Designing a minibinder against a Sesamum integrase zinc-binding domain-containing protein

Target, possibly one domain of the protein: MTLSWTTPIVRFLREGTLPKDFKEARKMKIRSAWFVLIDGDLYKRGFSSPLLKCLNPDKVEYVLREIHEGSCGNHFGARSLSKKVLRQGYYWPTMIKDASALVRKCAPC

Starting binder, 68 residues: SIEAVIDDLQRSFGEPFSEPDRLILRTTLRGVRQGLSLDEVIRILLANGISPRFSQTVRVLYDAFAEQ

Computed backbone of the complex, before any changes:
């Protein structure tokens, strides 16, 4: 079984599984309010923003590389790449950090 | 205070709330504090032009805070 940042959220949304500690259980309920499962896929939601498909770590590098190589409009930097990722409808908690790391490795950047 | 609760929620959301989102949160949390039903909270949101498509997020948050 592959564990990721989404695993406890998906377990709660699907089965109601919570940490035993009352404080941690409350934090999970509140965190999970920002997420929804649609046909088995996890999405991040707000109130007025579109749904963002949550990526597990195994997909992150592929998606970042594809967006950077296909859409990088002269290597503006990590914030521009992160905004393109959001515009493509994706989310994960470390996306700004991961975009920064990719940009640092890109020689023209 | 309600603003302090919203600031805590912002940490769980992972990014800053827009002003329309903060209005939704204020309305929901005030409703809980005042003992309004979820239906009453949703009616107030609709009267302020808030789309009903987000009512499920409001429901989950209302239930979480009403349990206190």
């Amino acid at each position: 079984m592959t564990l990721s940042w989404t695993t406890p959220i998906v377990r709660f949304l699907r089965e109601g599984t919570l940490p035993k500690d009352f404080k941690e259980a409350r934090k999970m309920k509140i965190r999970s309010a920002w997420f929804v499962l649609i046909d088995g896929d996890l999405y991040k939601r707000g109130f007025s923003s579109p749904l963002l498909k949550c990526l597990n770590p195994d997909k992150v590098e592929y998606v970042l590389r594809e967006i950077h190589e296909g859409s990088c409009g002269n290597h503006f930097g990590a914030r521009s790449l992160s905004k393109k990722v959001l515009r493509q409808g994706y989310y994960w908690p470390t996306m700004i950090k991961d975009a920064s790391a990719l940009v640092r490795k890109c020689a023209p950047c | 205070s309600i603003e302090a609760v919203i600031d805590d929620l912002q940490r769980s959301f992972g990014e800053p709330f827009s002003e329309p989102d903060r209005l939704i949160l204020r309305t929901t949390l005030r409703g809980v504090r005042q003992g309004l039903s979820l239906d009453e909270v949703i009616r107030i949101l609709l009267a302020n032009g808030i789309s009903p498509r987000f009512s499920q997020t409001v429901r989950v948050l209302y239930d979480a805070f009403a349990e206190q």

The site combines the target's nonpolar A33, W34 and F47 with its basic R26, K29, K44 and R45. The binder meets it mainly through helices 1, 2 and 4. Every structure and outcome here is computed, not measured.

Each trial edits the current lead, the best design so far, and edits carry forward only where stated. Target residues are labelled as such; all others are the binder's.

Problem 1. I24 and L25, in helix 2, rest against target F47. Does I24V/L25R improve complementarity at the interface?

Solution. No, predicted binding worsens. No reliable pose emerges, but trimming one side chain and charging its neighbour may spoil the ring's nonpolar cover.

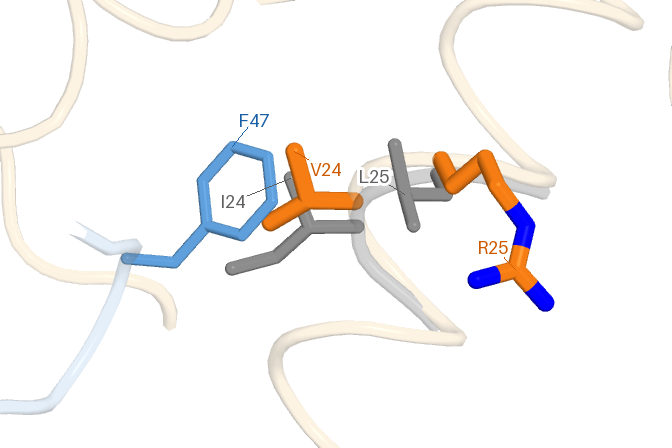
I24V/L25R overlaid on the earlier pose near target F47, with old side chains gray, new ones orange and target residues blue. Throughout, dashed lines are the polar contacts of just the one model drawn; the text follows the consensus of the predictions, so the two can differ.

Problem 2. D21, in helix 2, touches target F47 and hydrogen-bonds to target S48; L61, in helix 4, contacts target A33, W34 and F47. How does D21E/L61E look for binding?

Solution. Poor; modelled binding deteriorates, and the pose is uncertain. Burying a charge at position 61 could be costly, though the edits are not separated here.

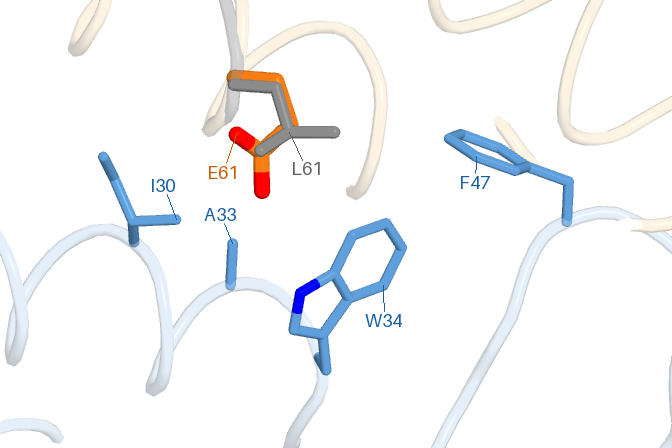
L61E overlaid on the earlier pose, with target I30, A33, W34 and F47.

Problem 3. L61Y alone replaces that leucine against target A33, W34 and F47. Does the variant bind more tightly than the current lead?

Solution. No, it is predicted to bind about as tightly. The pose shifts, with Y61 touching target I30 and A33 and hydrogen-bonding to target W34. Helix 1 gains some contacts and loses others, perhaps an even trade.

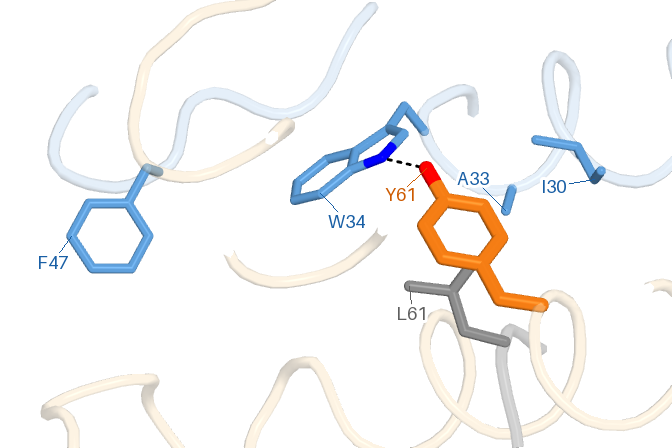
L61Y with target I30, A33, W34 and F47.

Problem 4. F13, in helix 1, lies against target W34, K44 and G46, with a backbone hydrogen bond to that lysine. Does F13V enhance binding?

Solution. Yes, predicted binding improves greatly, and F13V is kept. The binder repositions: V13 meets target R31, L9 reaches target I30, and D8 forms a salt bridge with target K27. S12 and F17 leave target W34, while E15 trades target K44 for target P93. The gain may owe more to this new seating than to valine's own contact.

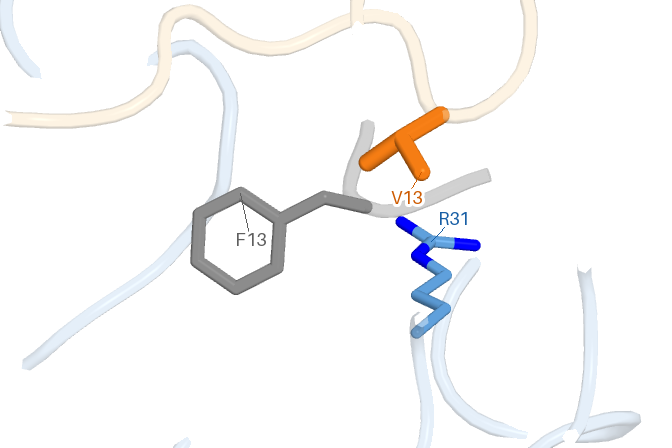
F13V near target R31, with the old binder overlaid on the new pose.

Problem 5. R53, in helix 4, hydrogen-bonds to the backbone of target G46 and F47 and touches target P50. Would R53I make the binder better?

Solution. Probably not; the prediction is worse. I53 still touches target P50, but its hydrocarbon side chain cannot make the hydrogen bonds that likely anchor this target loop.

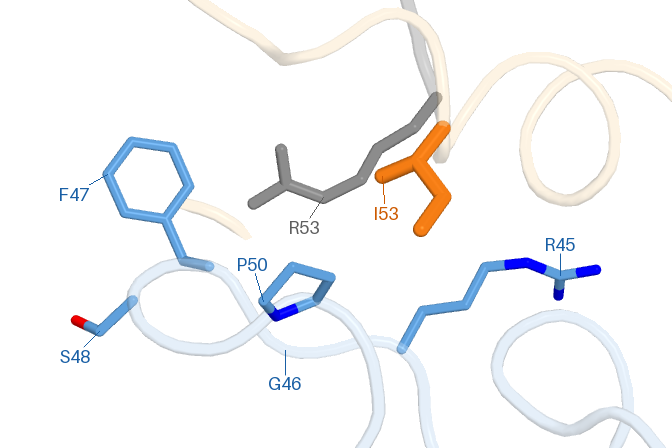
R53I with target R45, G46, F47, S48 and P50.

Problem 6. I24 now sits against target W34 and F47. Does I24Q improve the fit?

Solution. No, computed binding worsens sharply, with no dependable pose. A polar amide is presumably a poor partner for these aromatic rings.

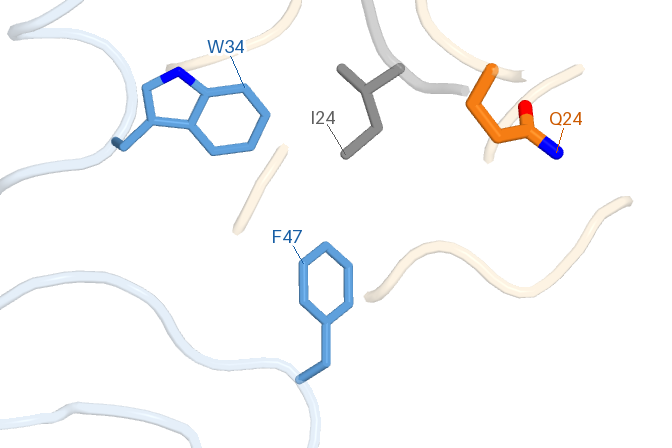
I24Q overlaid on the earlier pose, with target W34 and F47.

Problem 7. L9, in helix 1, contacts target K27 and I30, and loop residue E15 contacts target P93. How does L9R/E15Q look for binding?

Solution. Very poor; predicted binding falls steeply. R9 still touches target I30 but lies near target R26, Q15 only grazes the target, and D8 loses its salt bridge. Repulsion between the arginines is plausible, though either edit could be responsible.

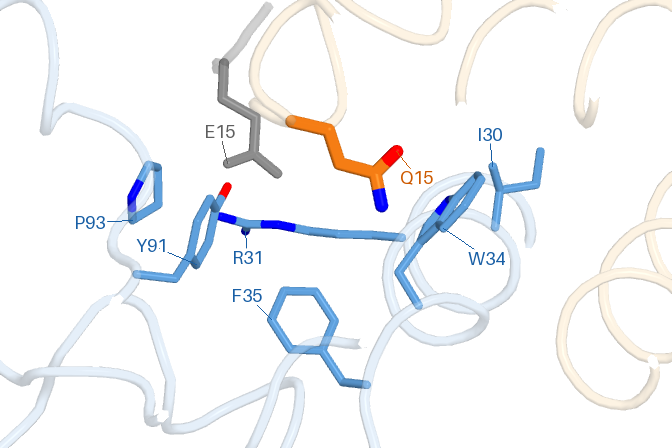
E15Q with target I30, R31, W34, F35, Y91 and P93.

Problem 8. In helix 1, V5 has no consistent target contact and V13 touches target R31. Does V5E/V13F bind more tightly than the current lead?

Solution. Yes, more tightly in the model, and both edits are kept. E5 forms a salt bridge with target R26, as does E15 with target R31. The restored F13 now lies against target K27, I30 and R31, with a backbone hydrogen bond to the last. Charge pairing and fuller packing in the shifted pose may both contribute.

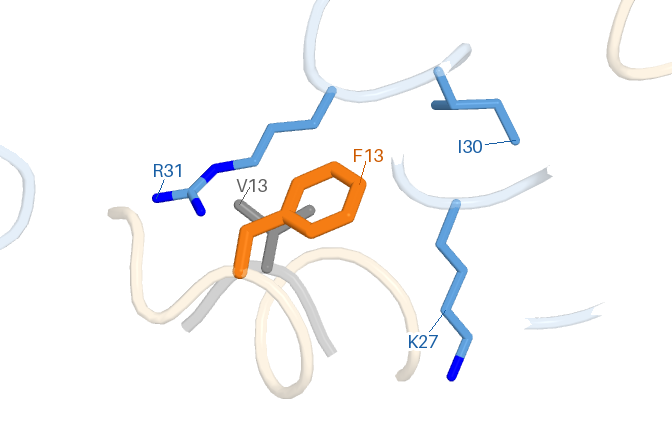
V13F with target K27, I30 and R31.

Problem 9. S12, in helix 1, touches target K27. Does S12N enhance binding?

Solution. No, predicted binding is essentially unaltered. N12 makes the same contact, so either small polar residue seems to serve.

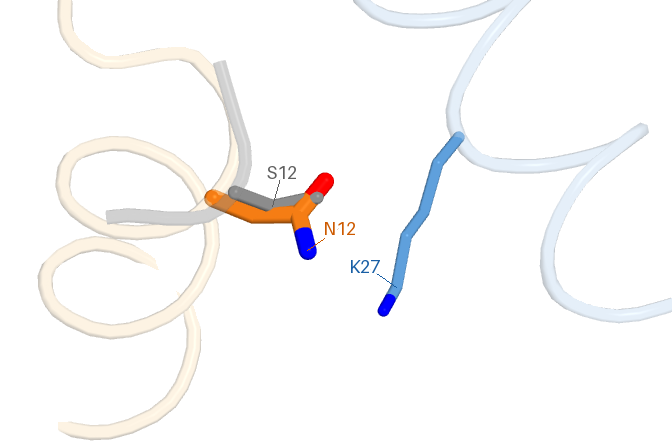
S12N with target K27.

Problem 10. T57, in helix 4, nestles against target A33 and W34 and hydrogen-bonds to that alanine's backbone. Would T57F make the binder better?

Solution. Probably not; it looks worse in the model. F57 adds contact with target F47 but lacks the hydrogen bond, while R53 loses its bond to target G46 and F54 leaves target R45. The bulky ring may displace its neighbours.

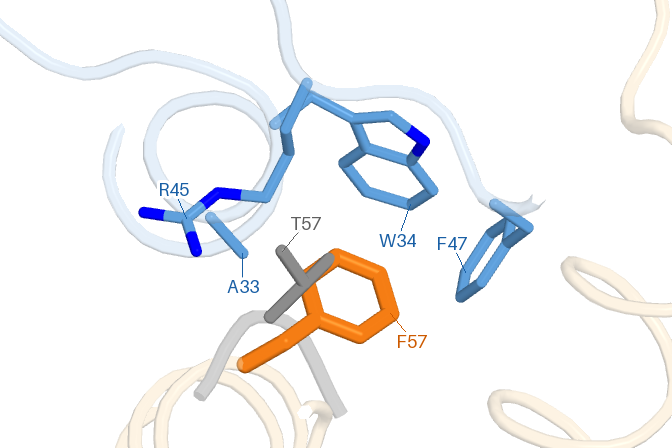
T57F with target A33, W34, R45 and F47.

Problem 11. F65, in helix 4, covers target I30. Does F65H improve complementarity?

Solution. No, predicted binding is far worse. H65 keeps that contact and hydrogen-bonds to target R26, but D21 and I24 lose target F47. A nonpolar ring here may help seat the whole binder.

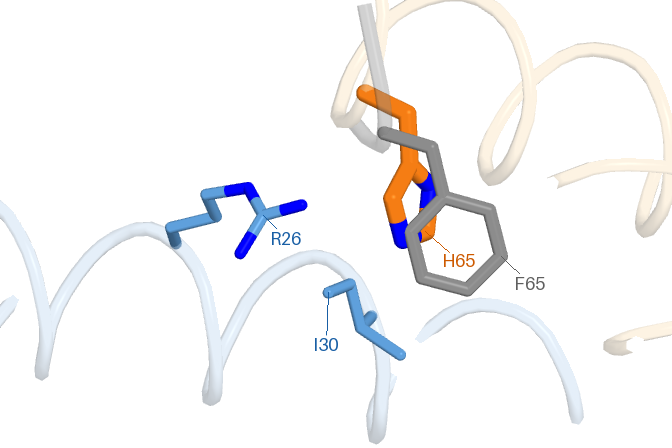
F65H with target R26 and I30.

Problem 12. T57V swaps a hydroxyl for a methyl where threonine meets target A33 and W34. How does it look for binding?

Solution. Unremarkable, with computed binding about the same. V57 keeps the packing without the hydrogen bond, suggesting that shape matters more here.

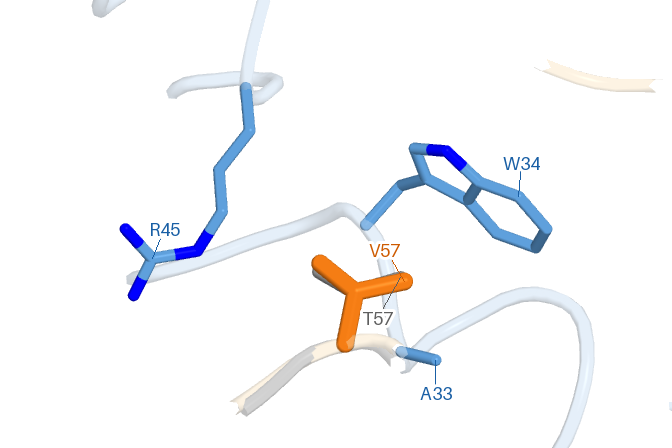
T57V with target A33, W34 and R45.

Problem 13. L61 now sits among target I30, A33 and W34. Does L61F bind more tightly than the current lead?

Solution. No, far less tightly by prediction. F61 keeps those partners, but T57 loses target W34 and D21 loses target F47. The ring may crowd this pose; tyrosine was tolerated in an earlier design that shifted position.

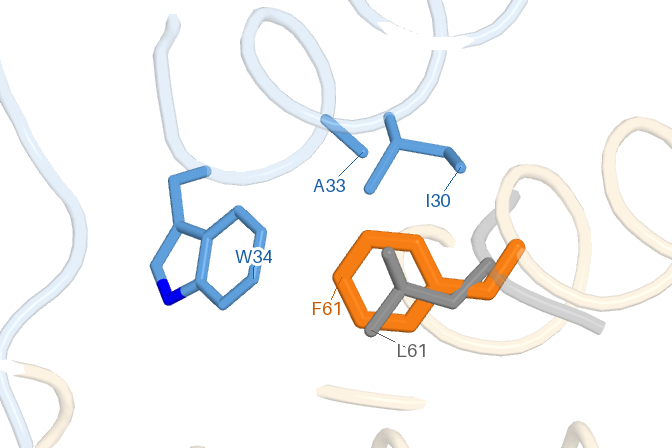
L61F with target I30, A33 and W34.

Problem 14. T57D puts a charge where threonine contacts target A33 and W34. Does it enhance binding?

Solution. No, it greatly reduces predicted binding. D57 forms a salt bridge with target R45 but gives up threonine's contacts, and V60 leaves target A33. The ion pair apparently cannot repay the lost packing.

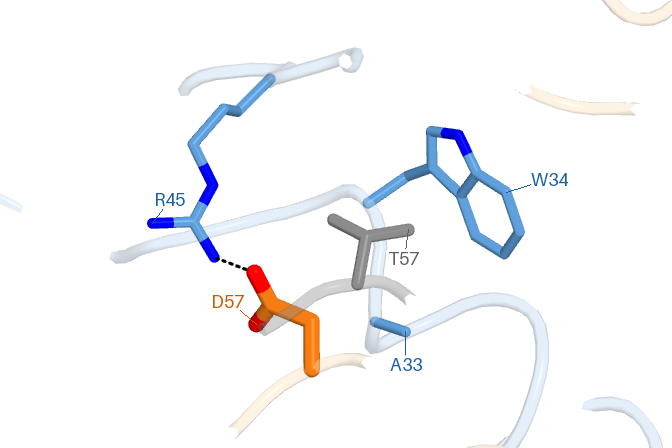
T57D with target A33, W34 and R45.

Problem 15. A64, in helix 4, makes a backbone hydrogen bond to target R26. Would A64H make the binder better?

Solution. Probably not; the prediction is much worse. H64 presses against target R26, K29 and I30 without that bond, and F13 loses its own to target R31. There may be room only for a small residue.

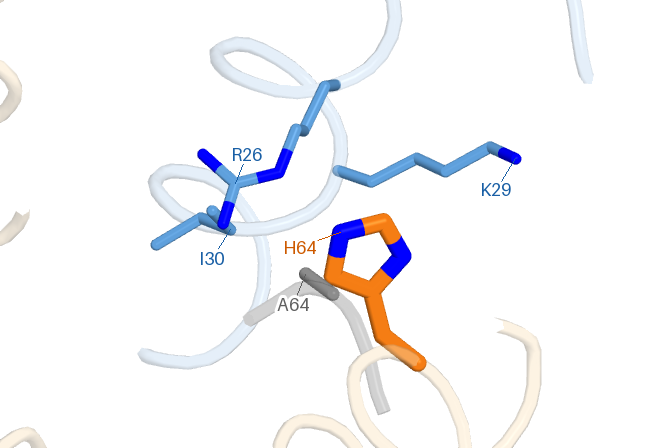
A64H with target R26, K29 and I30.

Problem 16. Loop residue P16 touches target P93 and I96; F54, in helix 4, touches target R45 and F47. Does P16E/F54M improve complementarity?

Solution. No, modelled binding is about unchanged. E16 only brushes proline's partners, and M54 keeps target R45 but, like D21 and I24, loses target F47. The contacts do not explain why this costs so little.

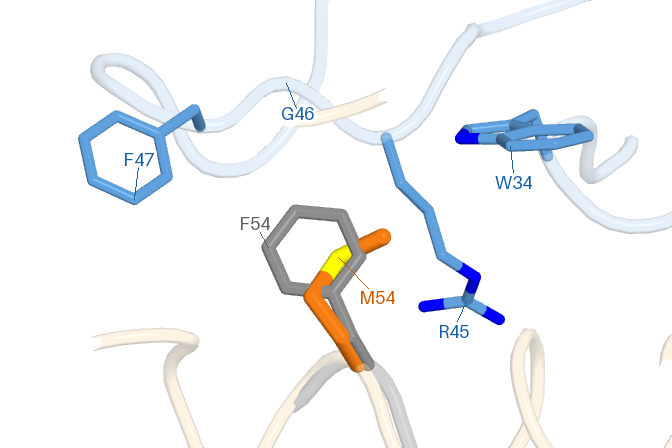
F54M with target W34, R45, G46 and F47.

Problem 17. T57L lengthens the side chain lying against target A33 and W34. How does it look for binding?

Solution. Poor; predicted binding deteriorates. L57 touches both, but F54 loses target R45 and D21 loses target F47. Since valine is tolerated, size or branching is a likelier cause than the missing hydrogen bond.

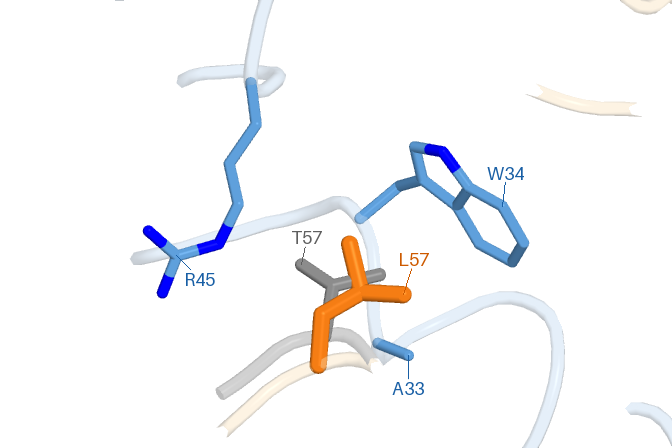
T57L with target A33, W34 and R45.

Problem 18. I24 contacts target F47 in the current lead. Does I24L bind more tightly?

Solution. No, about as tightly in the model. L24 keeps the contact, probably because it is similarly sized and nonpolar.

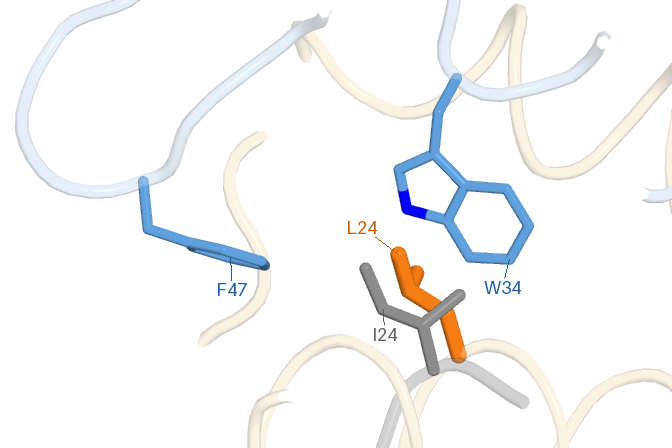
I24L with target W34 and F47.

Problem 19. D21 touches target W34 and F47 and forms a salt bridge with target K44. Does D21E enhance binding?

Solution. Yes, it enhances predicted binding and is kept. E21 has the same partners, so the contacts do not explain the gain, though extra reach may ease the salt bridge. This hints that L61E caused the loss in trial 2, albeit in a different pose.

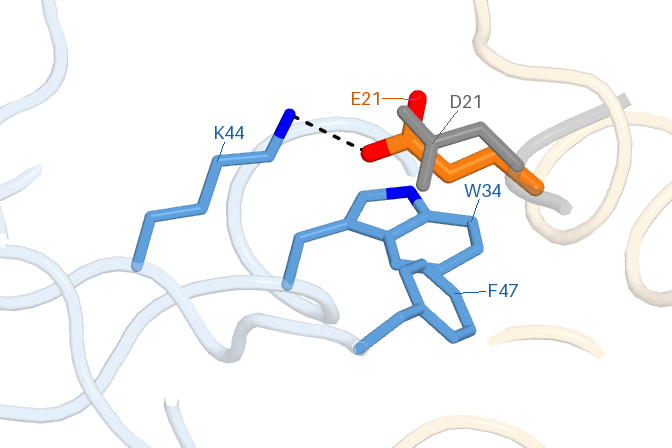
D21E with target W34, K44 and F47.

The best design overall is V5E/D21E, with position 13 back to phenylalanine, and it is predicted to bind far better than the start.

Final binder: SIEAEIDDLQRSFGEPFSEPERLILRTTLRGVRQGLSLDEVIRILLANGISPRFSQTVRVLYDAFAEQ

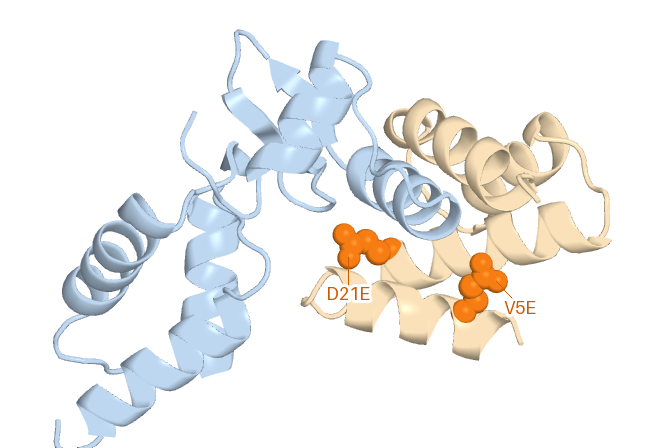
The final complex, with the target pale blue, the binder pale orange and the V5E/D21E side chains as orange spheres.

The predictions favor a nonpolar core over target I30, A33, W34 and F47, built from L9, F13, L25, V60, L61 and F65, with isoleucine or leucine at 24. They favor compact residues in helix 4: threonine or valine at 57 and alanine at 64. Around this core, E5, E21 and E67 pair with target R26, K44 and K29 respectively, while R53 hydrogen-bonds to the backbone of target G46 and F47. Binder positions 12, 16 and 54 appear more forgiving.

They argue against polar replacements at binder positions 24 and 65, charge in the core, removing R53 and, tentatively, positive charge near target R26. In the final pose, they also disfavor extra bulk at 57, 61 or 64, even when it adds contacts.